The starting design is an antibody Fv, made of VH and VL domains, that lies across a DUF493 domain-containing protein from Bacteroidota. All structures and binding changes described here are computational predictions, not observations.

Target: MEQEEEKDFYDRLRKELAESTSWPSDYLFKFIVATDDNKIQTIHKIFDNSGAVIESRQSRKGKYTSISVTIHLADPDAVIEYYKQVSRIEGVISL

Starting design: VH: EVQLVQSGAEVKKPGASVKVSCKASGYTFPLSLLSWVRQAPGQRLEWMGYIQGFNFRIKYNEKFTGRVTITRDTSASTAYMELSSLRSEDTAVYYCARLYNEKDSGEFNYLDYWGQGTLVTVSS VL: DIQMTQSPSSLSASVGDRVTITCRASQDDVEVFNWYQQKPGKAPKLLLYYDGSLQSGVPSRFSGSGSGTDYTLTISSLQPEDFATYFCQQFDIMGITFGGGTKVEIK

A model of the two together, with the target as the first chain:
Amino acid sequence: MEQEEEKDFYDRLRKELAESTSWPSDYLFKFIVATDDNKIQTIHKIFDNSGAVIESRQSRKGKYTSISVTIHLADPDAVIEYYKQVSRIEGVISL
Amino acid sequence: EVQLVQSGAEVKKPGASVKVSCKASGYTFPLSLLSWVRQAPGQRLEWMGYIQGFNFRIKYNEKFTGRVTITRDTSASTAYMELSSLRSEDTAVYYCARLYNEKDSGEFNYLDYWGQGTLVTVSS
Amino acid sequence: DIQMTQSPSSLSASVGDRVTITCRASQDDVEVFNWYQQKPGKAPKLLLYYDGSLQSGVPSRFSGSGSGTDYTLTISSLQPEDFATYFCQQFDIMGITFGGGTKVEIK
Repeated sequence: MEQEEEKDFYDRLRKELAESTSWPSDYLFKFIVATDDNKIQTIHKIFDNSGAVIESRQSRKGKYTSISVTIHLADPDAVIEYYKQVSRIEGVISL
Repeated sequence: EVQLVQSGAEVKKPGASVKVSCKASGYTFPLSLLSWVRQAPGQRLEWMGYIQGFNFRIKYNEKFTGRVTITRDTSASTAYMELSSLRSEDTAVYYCARLYNEKDSGEFNYLDYWGQGTLVTVSS
Repeated sequence: DIQMTQSPSSLSASVGDRVTITCRASQDDVEVFNWYQQKPGKAPKLLLYYDGSLQSGVPSRFSGSGSGTDYTLTISSLQPEDFATYFCQQFDIMGITFGGGTKVEIK
């Protein structure tokens, strides 16, 4: 059930990415996590050696960290692969 | 132009269930995070929960735990909220709203687009 | 749970008046703070988000400020279309909390 929903999600996302933009293209990921050095470091590591530009910003009390990743990607499947990796981080929100 | 279009008003008896739909258009739905918020007559807005397609995470307000079910149908670009074991105090307008920041400014979560609302009346 | 207390609950004002609405958090733990306008029979509309930034299309007569537990929304010169109810909202990882609202009525 959850596996079928995940497949439908990525199939639809792939289609929409392919239709909305020509590839290769720049892509912006926006993630929010409860501030946790391990979670933040994990996101940085996922994008290591990708040529990504990563910007982070803490909320006013430092409770949350917003992470923006700008990266040039070849196709929608490259985008999806990054989403799959980040999705393993507990409590991550994607915007 | 982002649009969230909700199903029509409903009249229910105590003990029944209601399922409200919210059809999205004008943006990339698979990534969207949709929140459900209700407002009883003359009362404050009350958050019920949200659903995120990215990792299939659902977060419920514990006040409604056991009674609310939030789901989505990605192929139909539609989210659903079902509230069971209805009581008279569940009479309210129910809204779906997108929890999103589409700008690259780094701002945190807010409800930028709202559905038109669905009145659910629970009466004997 | 953070509770949000708005004051006043209602006020009467004339076109051209300066209006100030306050929202107080029960704890100094507010991370995100947003303001919404709601007209009768309509869904809320986002006015200000985060640090007092204006949502697209919102007139500059709306401004927000605050820190710690105390936040304010100011309408510098009230217009006929501004008669509405205004809500504050905070975001916490545990959920979303709204203030009780402030109804701004014509005098």

Numbering runs sequentially along each chain, not by an antibody scheme. Binder residues carry VH or VL, and all others belong to the target. VH CDR-H1 and CDR-H2 rest on the helices bearing Phe9, Leu13 and Tyr83 and reach the backbone around Val92. CDR-H3 meets the strands at Ile32 and Ser66, while VL faces the basic loop from Ser59 to Lys63 and the adjacent Tyr64.

The first candidate combines VH p.Phe56Tyr and VH p.Asn109Lys. The CDR-H2 phenylalanine lies against Glu5, Glu6 and Phe9, and the CDR-H3 asparagine grazes Ile32, Ile93 and Leu95. The predicted effect is negative. No reliable pose emerges, so contacts cannot explain the loss or assign it to either swap.

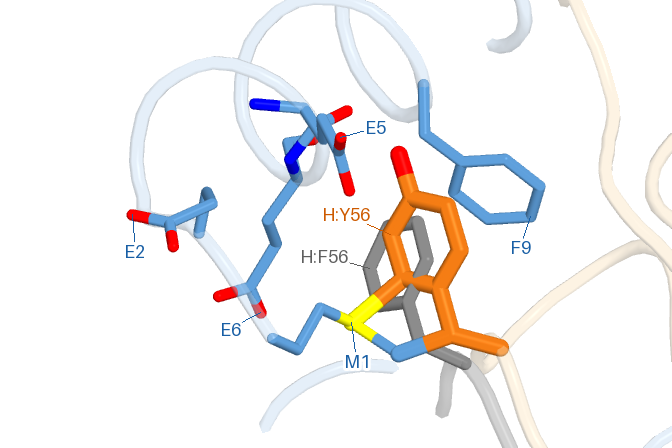
VH p.Phe56Tyr near target Glu5, Glu6 and Phe9, with the old side chain gray, the new one orange and target residues blue. Only one of the repeated predictions is pictured each time, with dashes for its possible hydrogen bonds; only those that persist from model to model count as bonds in the text.

VH p.Phe56Gly removes that same ring from Glu5, Glu6 and Phe9. Computed binding goes up, making this the current lead. The glycine has no lasting contact, but VH Phe54 now reaches Phe9, VH Leu31 reaches Leu17 and VH Leu33 reaches Leu95. Removing bulk may let these neighbours settle against the target.

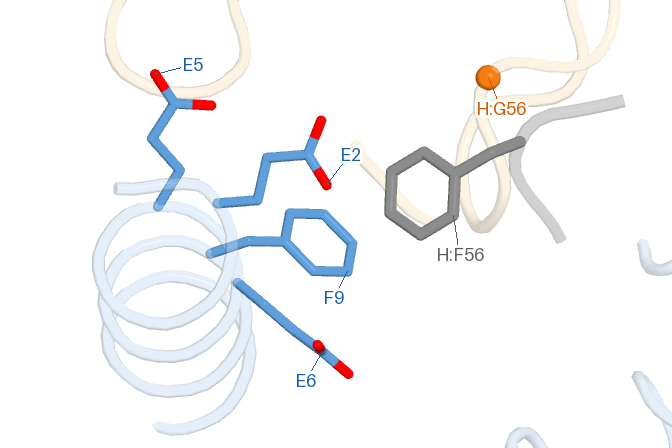
VH p.Phe56Gly beside target Glu5, Glu6 and Phe9.

Next come VH p.Tyr100Leu, at a ring touching Lys30 and Leu95, and VL p.Asp51Glu, at a salt bridge to Arg57. The pair is predicted to be damaging. The leucine keeps only Leu95, the glutamate pairs with Arg60 instead, and VH Pro30 leaves Leu13 and Glu16. Lost packing may be responsible.

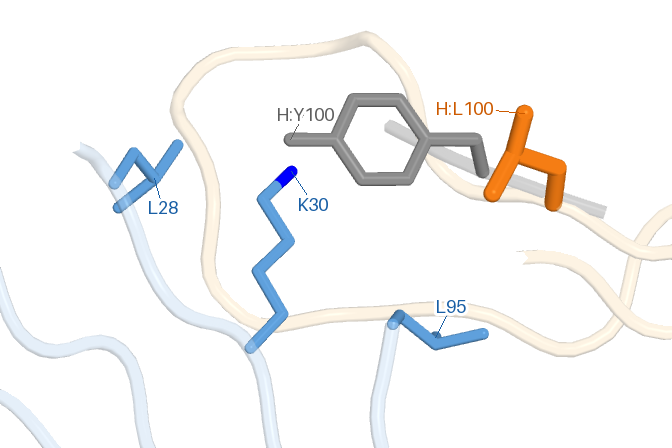
VH p.Tyr100Leu with target Leu28, Lys30 and Leu95.

Another candidate joins VH p.Thr28Ser, VL p.Asp28Ser and VL p.Val30Asn. The threonine skims the Leu13 to Ser20 helix, the aspartate pairs with Lys61, and the valine brushes Arg60 and Lys61. Computed binding goes down sharply. The pose is uncertain, so losing a negative charge beside the basic loop is only a possible cause.

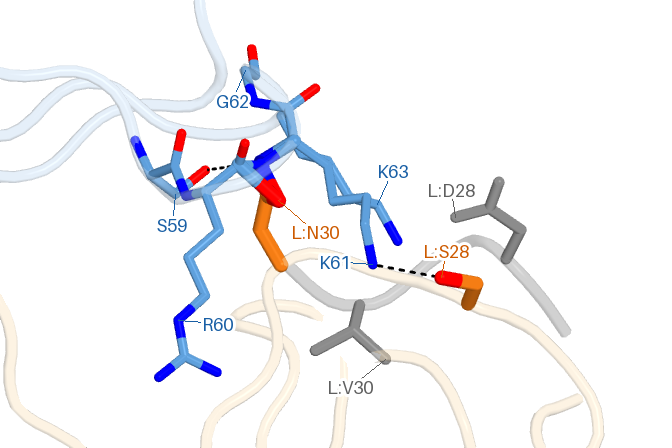
VL p.Val30Asn and VL p.Asp28Ser along the target loop from Ser59 to Lys63.

VH p.Thr28Ile, VH p.Pro30Lys, VH p.Gly106Asp and VL p.Asp29Ile arrive together. The threonine skims the helix, the proline contacts Phe9, Leu13 and Glu16, the glycine backbone hydrogen-bonds to Ser68, and the aspartate grazes Lys61. The predicted effect is positive, and all four enter the current lead. VH Ile28 rests on Glu16 and Leu17, while VL Ile29 remains peripheral. VH Lys30 forms a salt bridge with Glu16, despite the nearby positive Arg12, and VH Asp106 forms one with Arg57. Matching charges probably help, though no swap is tested separately.

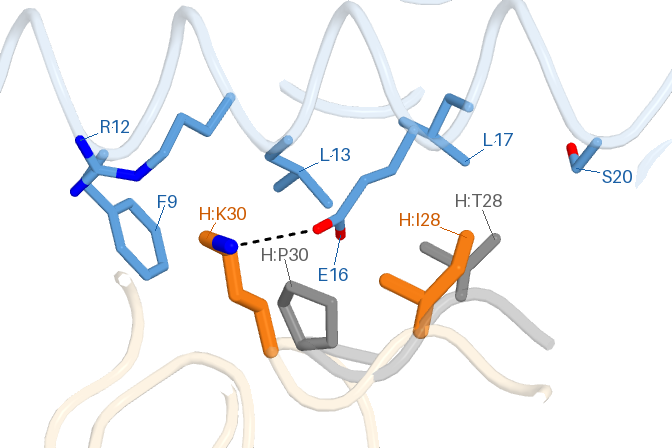
VH p.Pro30Lys and VH p.Thr28Ile by target Phe9, Arg12, Leu13, Glu16 and Leu17.

VH p.Gln52Ala and VH p.Leu99Lys alter residues lying against Ile93 and Leu95, respectively. This is predicted to be strongly damaging. Neither replacement holds a contact, the pose moves, and VH Ile28 leaves the helix. Shortening one side chain and charging the other probably both suit this hydrophobic strand poorly.

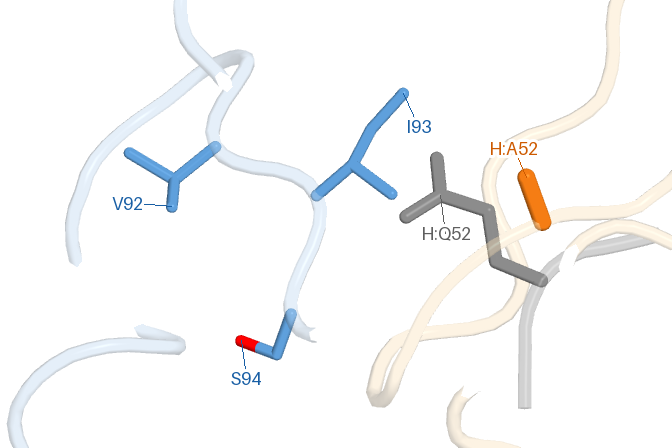
VH p.Gln52Ala opposite target Val92, Ile93 and Ser94.

VL p.Tyr50Met replaces a CDR-L2 residue whose ring meets Arg57 and whose backbone hydrogen-bonds to Arg60. The swap is predicted to be tolerated, with essentially no change, and is not kept. Methionine only brushes Arg60, suggesting that the tyrosine's contacts contribute little.

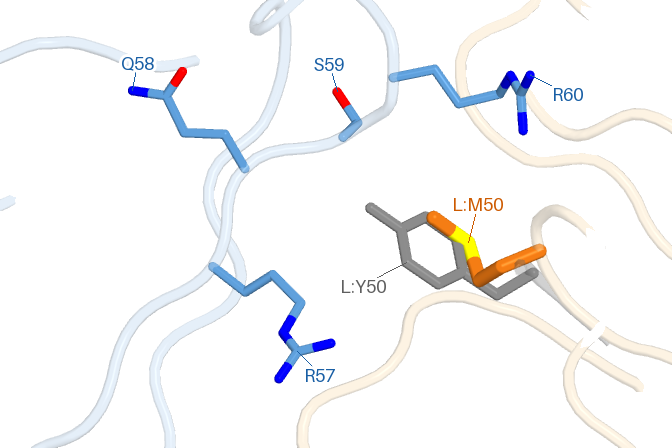
VL p.Tyr50Met near target Arg57 through Arg60.

In CDR-H1, VH p.Ile28Leu changes a residue touching Glu16 and Leu17, and VH p.Leu33Val changes one grazing Ile93. The pair is predicted to be advantageous and joins the current lead. The leucine retains Glu16 and the valine meets Leu95. VH Gln52 regains a hydrogen bond to the Val92 backbone, and VH Asn55 gains one to Ser87, so the benefit may come from better seating of CDR-H2.

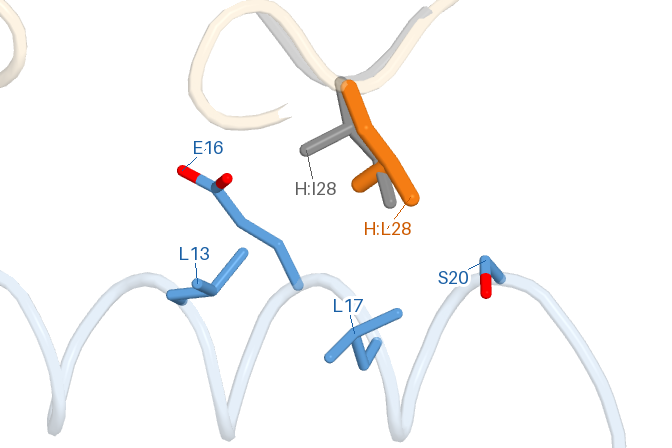
VH p.Ile28Leu beside target Leu13, Glu16, Leu17 and Ser20.

VH p.Gln52Ser shortens the side chain that lies on Ile93 and hydrogen-bonds to the backbone of Val92 and Ser94. Computed binding goes down steeply, and no dependable pose remains. This swap stands alone, so it shows that the position matters. Serine, like alanine earlier, is probably too short to reach the strand.

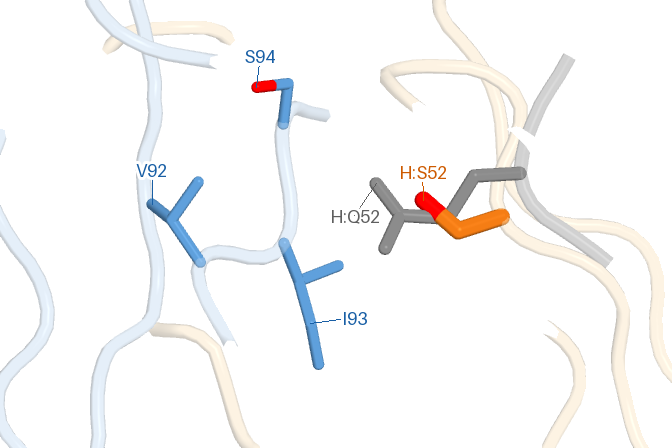
VH p.Gln52Ser, overlaid on the earlier pose, with target Val92, Ile93 and Ser94.

The following candidate carries VH p.Val33Ile, VH p.Lys103Glu and VH p.Phe108Ala. The valine touches Leu95, the lysine touches Leu28, and the ring spans Ile32, Ser59 and Tyr64 through Ser66. The predicted effect is negative. Isoleucine only skims its strand, glutamate keeps Leu28, and alanine has no stable partner. The missing ring is a plausible but unproven cause.

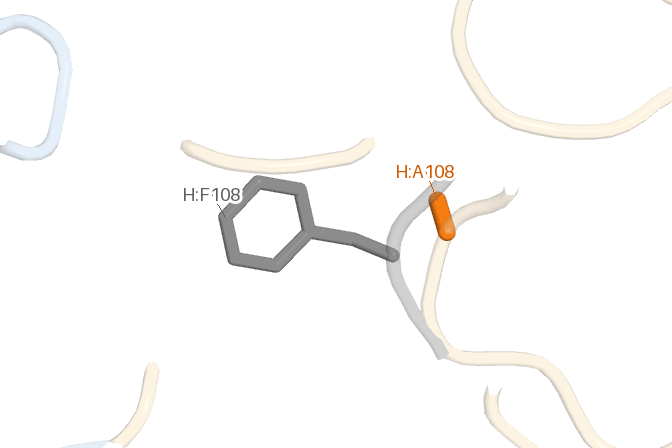
VH p.Phe108Ala, with the old binder overlaid on the new pose and no target residue close enough to draw.

Now consider VH p.Gly53Ile, VH p.Asn109Gly and VL p.Ile93Tyr. The glycine grazes Phe9, the asparagine grazes Ile32 and Leu95, and the CDR-L3 isoleucine lies on Tyr64, hydrogen-bonding to it through its backbone. Computed binding goes up, and the current lead takes all three. VL Tyr93 covers Val33, Ala34 and Tyr64 and hydrogen-bonds to the Ala34 backbone. The VH replacements touch little, but VH Phe108 shifts onto Ile93 and Leu95. Both rings may contribute to the gain.

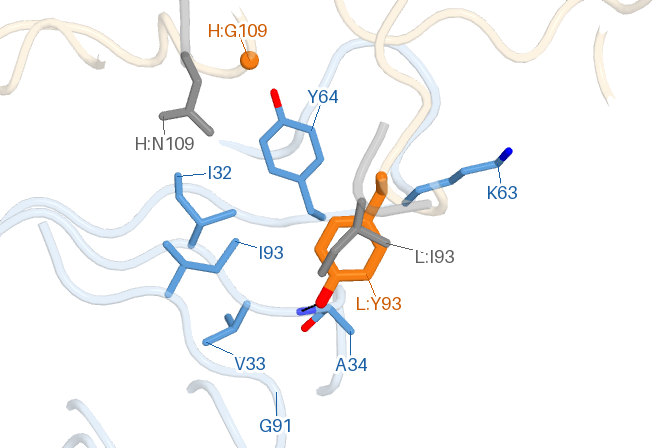
VL p.Ile93Tyr and VH p.Asn109Gly among target Ile32, Val33, Ala34, Tyr64 and Ile93.

VL p.Asp28Glu lengthens the partner of Lys61, while VL p.Tyr93Lys removes the ring from Val33, Ala34 and Tyr64. Together they are predicted to be damaging. The salt bridge survives, but the lysine finds no steady contact and VL Glu31 loses hydrogen bonds to the loop. A positive charge probably fits poorly on this nonpolar patch near Lys63.

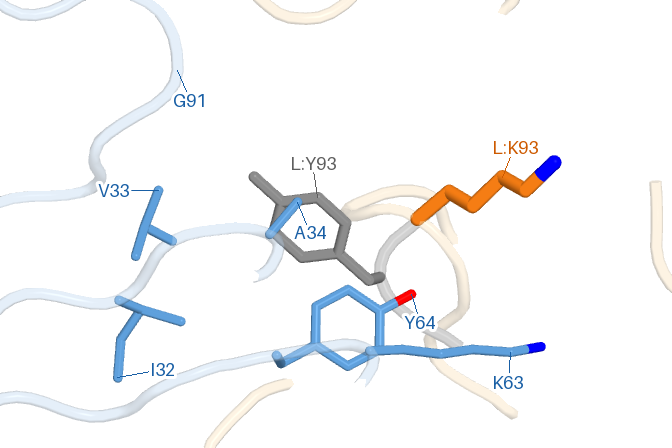
VL p.Tyr93Lys near target Val33, Ala34, Lys63 and Tyr64.

VH p.Phe54Val shrinks a residue nestled among Phe9, Tyr10, Leu13, Tyr83 and Lys84. Here the predicted effect is negative. Valine retains only Phe9 and Tyr83, apparently too small to fill the space between the helices.

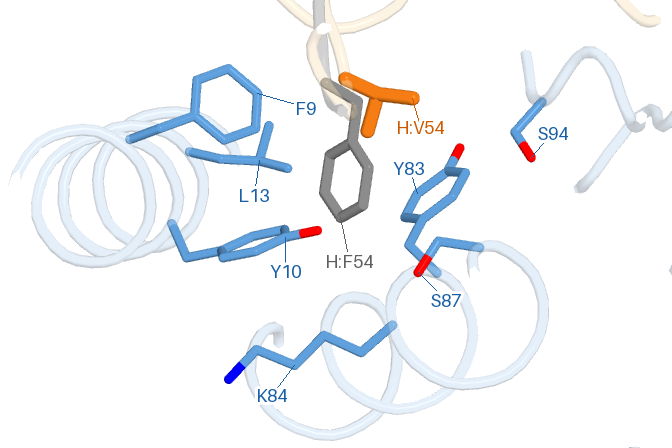
VH p.Phe54Val among target Phe9, Tyr10, Leu13, Tyr83 and Lys84.

VH p.Lys30Val and VL p.Asp51Asn change residues paired with Glu16 and Arg60, respectively, and VL p.Tyr93Met changes the ring at Val33, Ala34 and Tyr64. Computed binding goes down markedly. Both salt bridges vanish, and methionine touches Ala34, Lys63 and Tyr64 without the hydrogen bond. These polar losses probably add up.

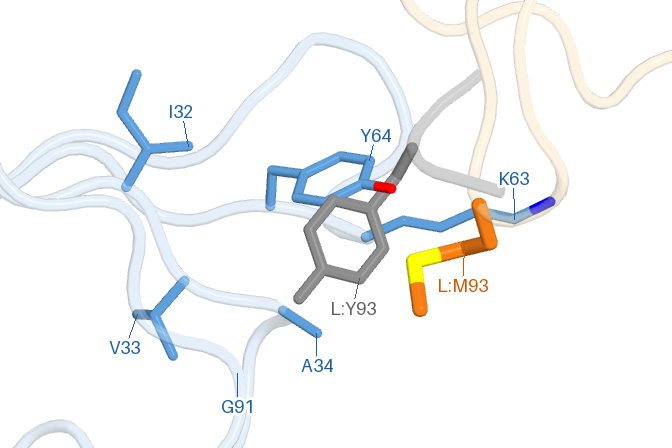
VL p.Tyr93Met near target Val33, Ala34, Lys63 and Tyr64.

A further candidate combines VH p.Asn55Val, VH p.Lys103Ser and VL p.Tyr93Ala. The asparagine brushes Ser87, the lysine hydrogen-bonds to the backbone of Leu28 and Leu95, and the tyrosine covers its patch around Ala34. The set is predicted to be severely damaging. The binder sits differently, with valine on Tyr27, serine barely reaching Lys30 and Arg57, and alanine on Gly91. Shortening two anchoring side chains may release the earlier pose.

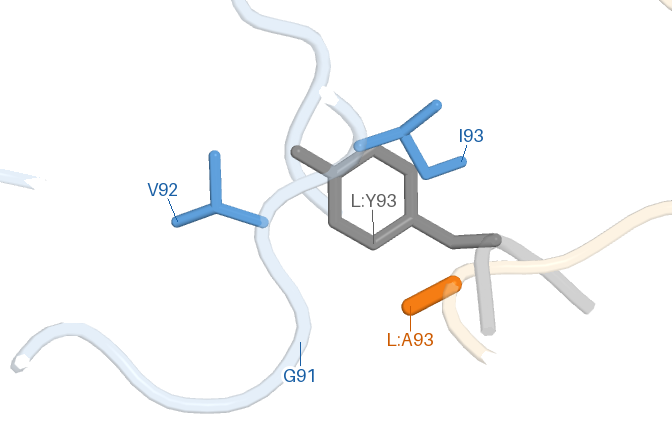
VL p.Tyr93Ala, with the old binder overlaid on the new pose, near target Gly91, Val92 and Ile93.

The best design overall is therefore the lead that acquired VL Tyr93. It has a confidently modelled interface and is predicted to bind far better than the start. Its new residues are VH Leu28, Lys30, Val33, Ile53, Gly56, Asp106 and Gly109, plus VL Ile29 and Tyr93.

Final design: VH: EVQLVQSGAEVKKPGASVKVSCKASGYLFKLSVLSWVRQAPGQRLEWMGYIQIFNGRIKYNEKFTGRVTITRDTSASTAYMELSSLRSEDTAVYYCARLYNEKDSDEFGYLDYWGQGTLVTVSS VL: DIQMTQSPSSLSASVGDRVTITCRASQDIVEVFNWYQQKPGKAPKLLLYYDGSLQSGVPSRFSGSGSGTDYTLTISSLQPEDFATYFCQQFDYMGITFGGGTKVEIK

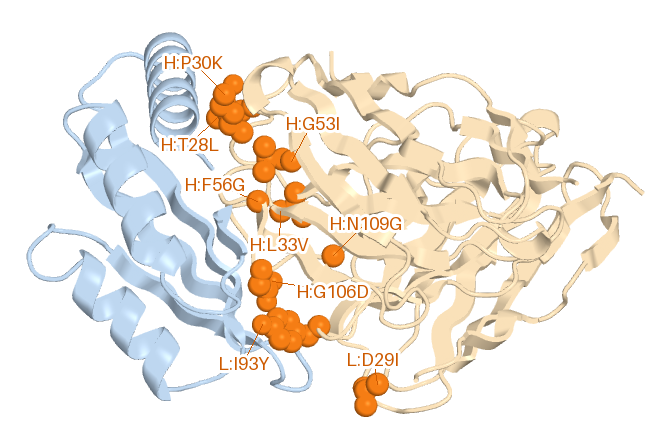
The final complex, with the target pale blue, the binder pale orange and side chains that differ from the start as orange spheres.

For this target, the predictions favor a large aromatic at VH 54 between the helices, a glutamine at VH 52 that reaches the Val92 and Ser94 backbone, and glycine over phenylalanine at VH 56. Each of these rests on a single swap.

Combined swaps and modelled contacts give more tentative support to phenylalanine at VH 108 on the hydrophobic strands and tyrosine at VL 93 by Ala34. They also favor lysine at VH 30 opposite Glu16 and at VH 103 by the Leu28 and Leu95 backbone. Acidic residues suit VH 106 near Arg57, and VL 28, 31 and 51 around the basic loop. The changes to avoid, by these predictions, are shrinking the anchoring side chains, neutralizing the salt bridges and placing lysine against the nonpolar patches.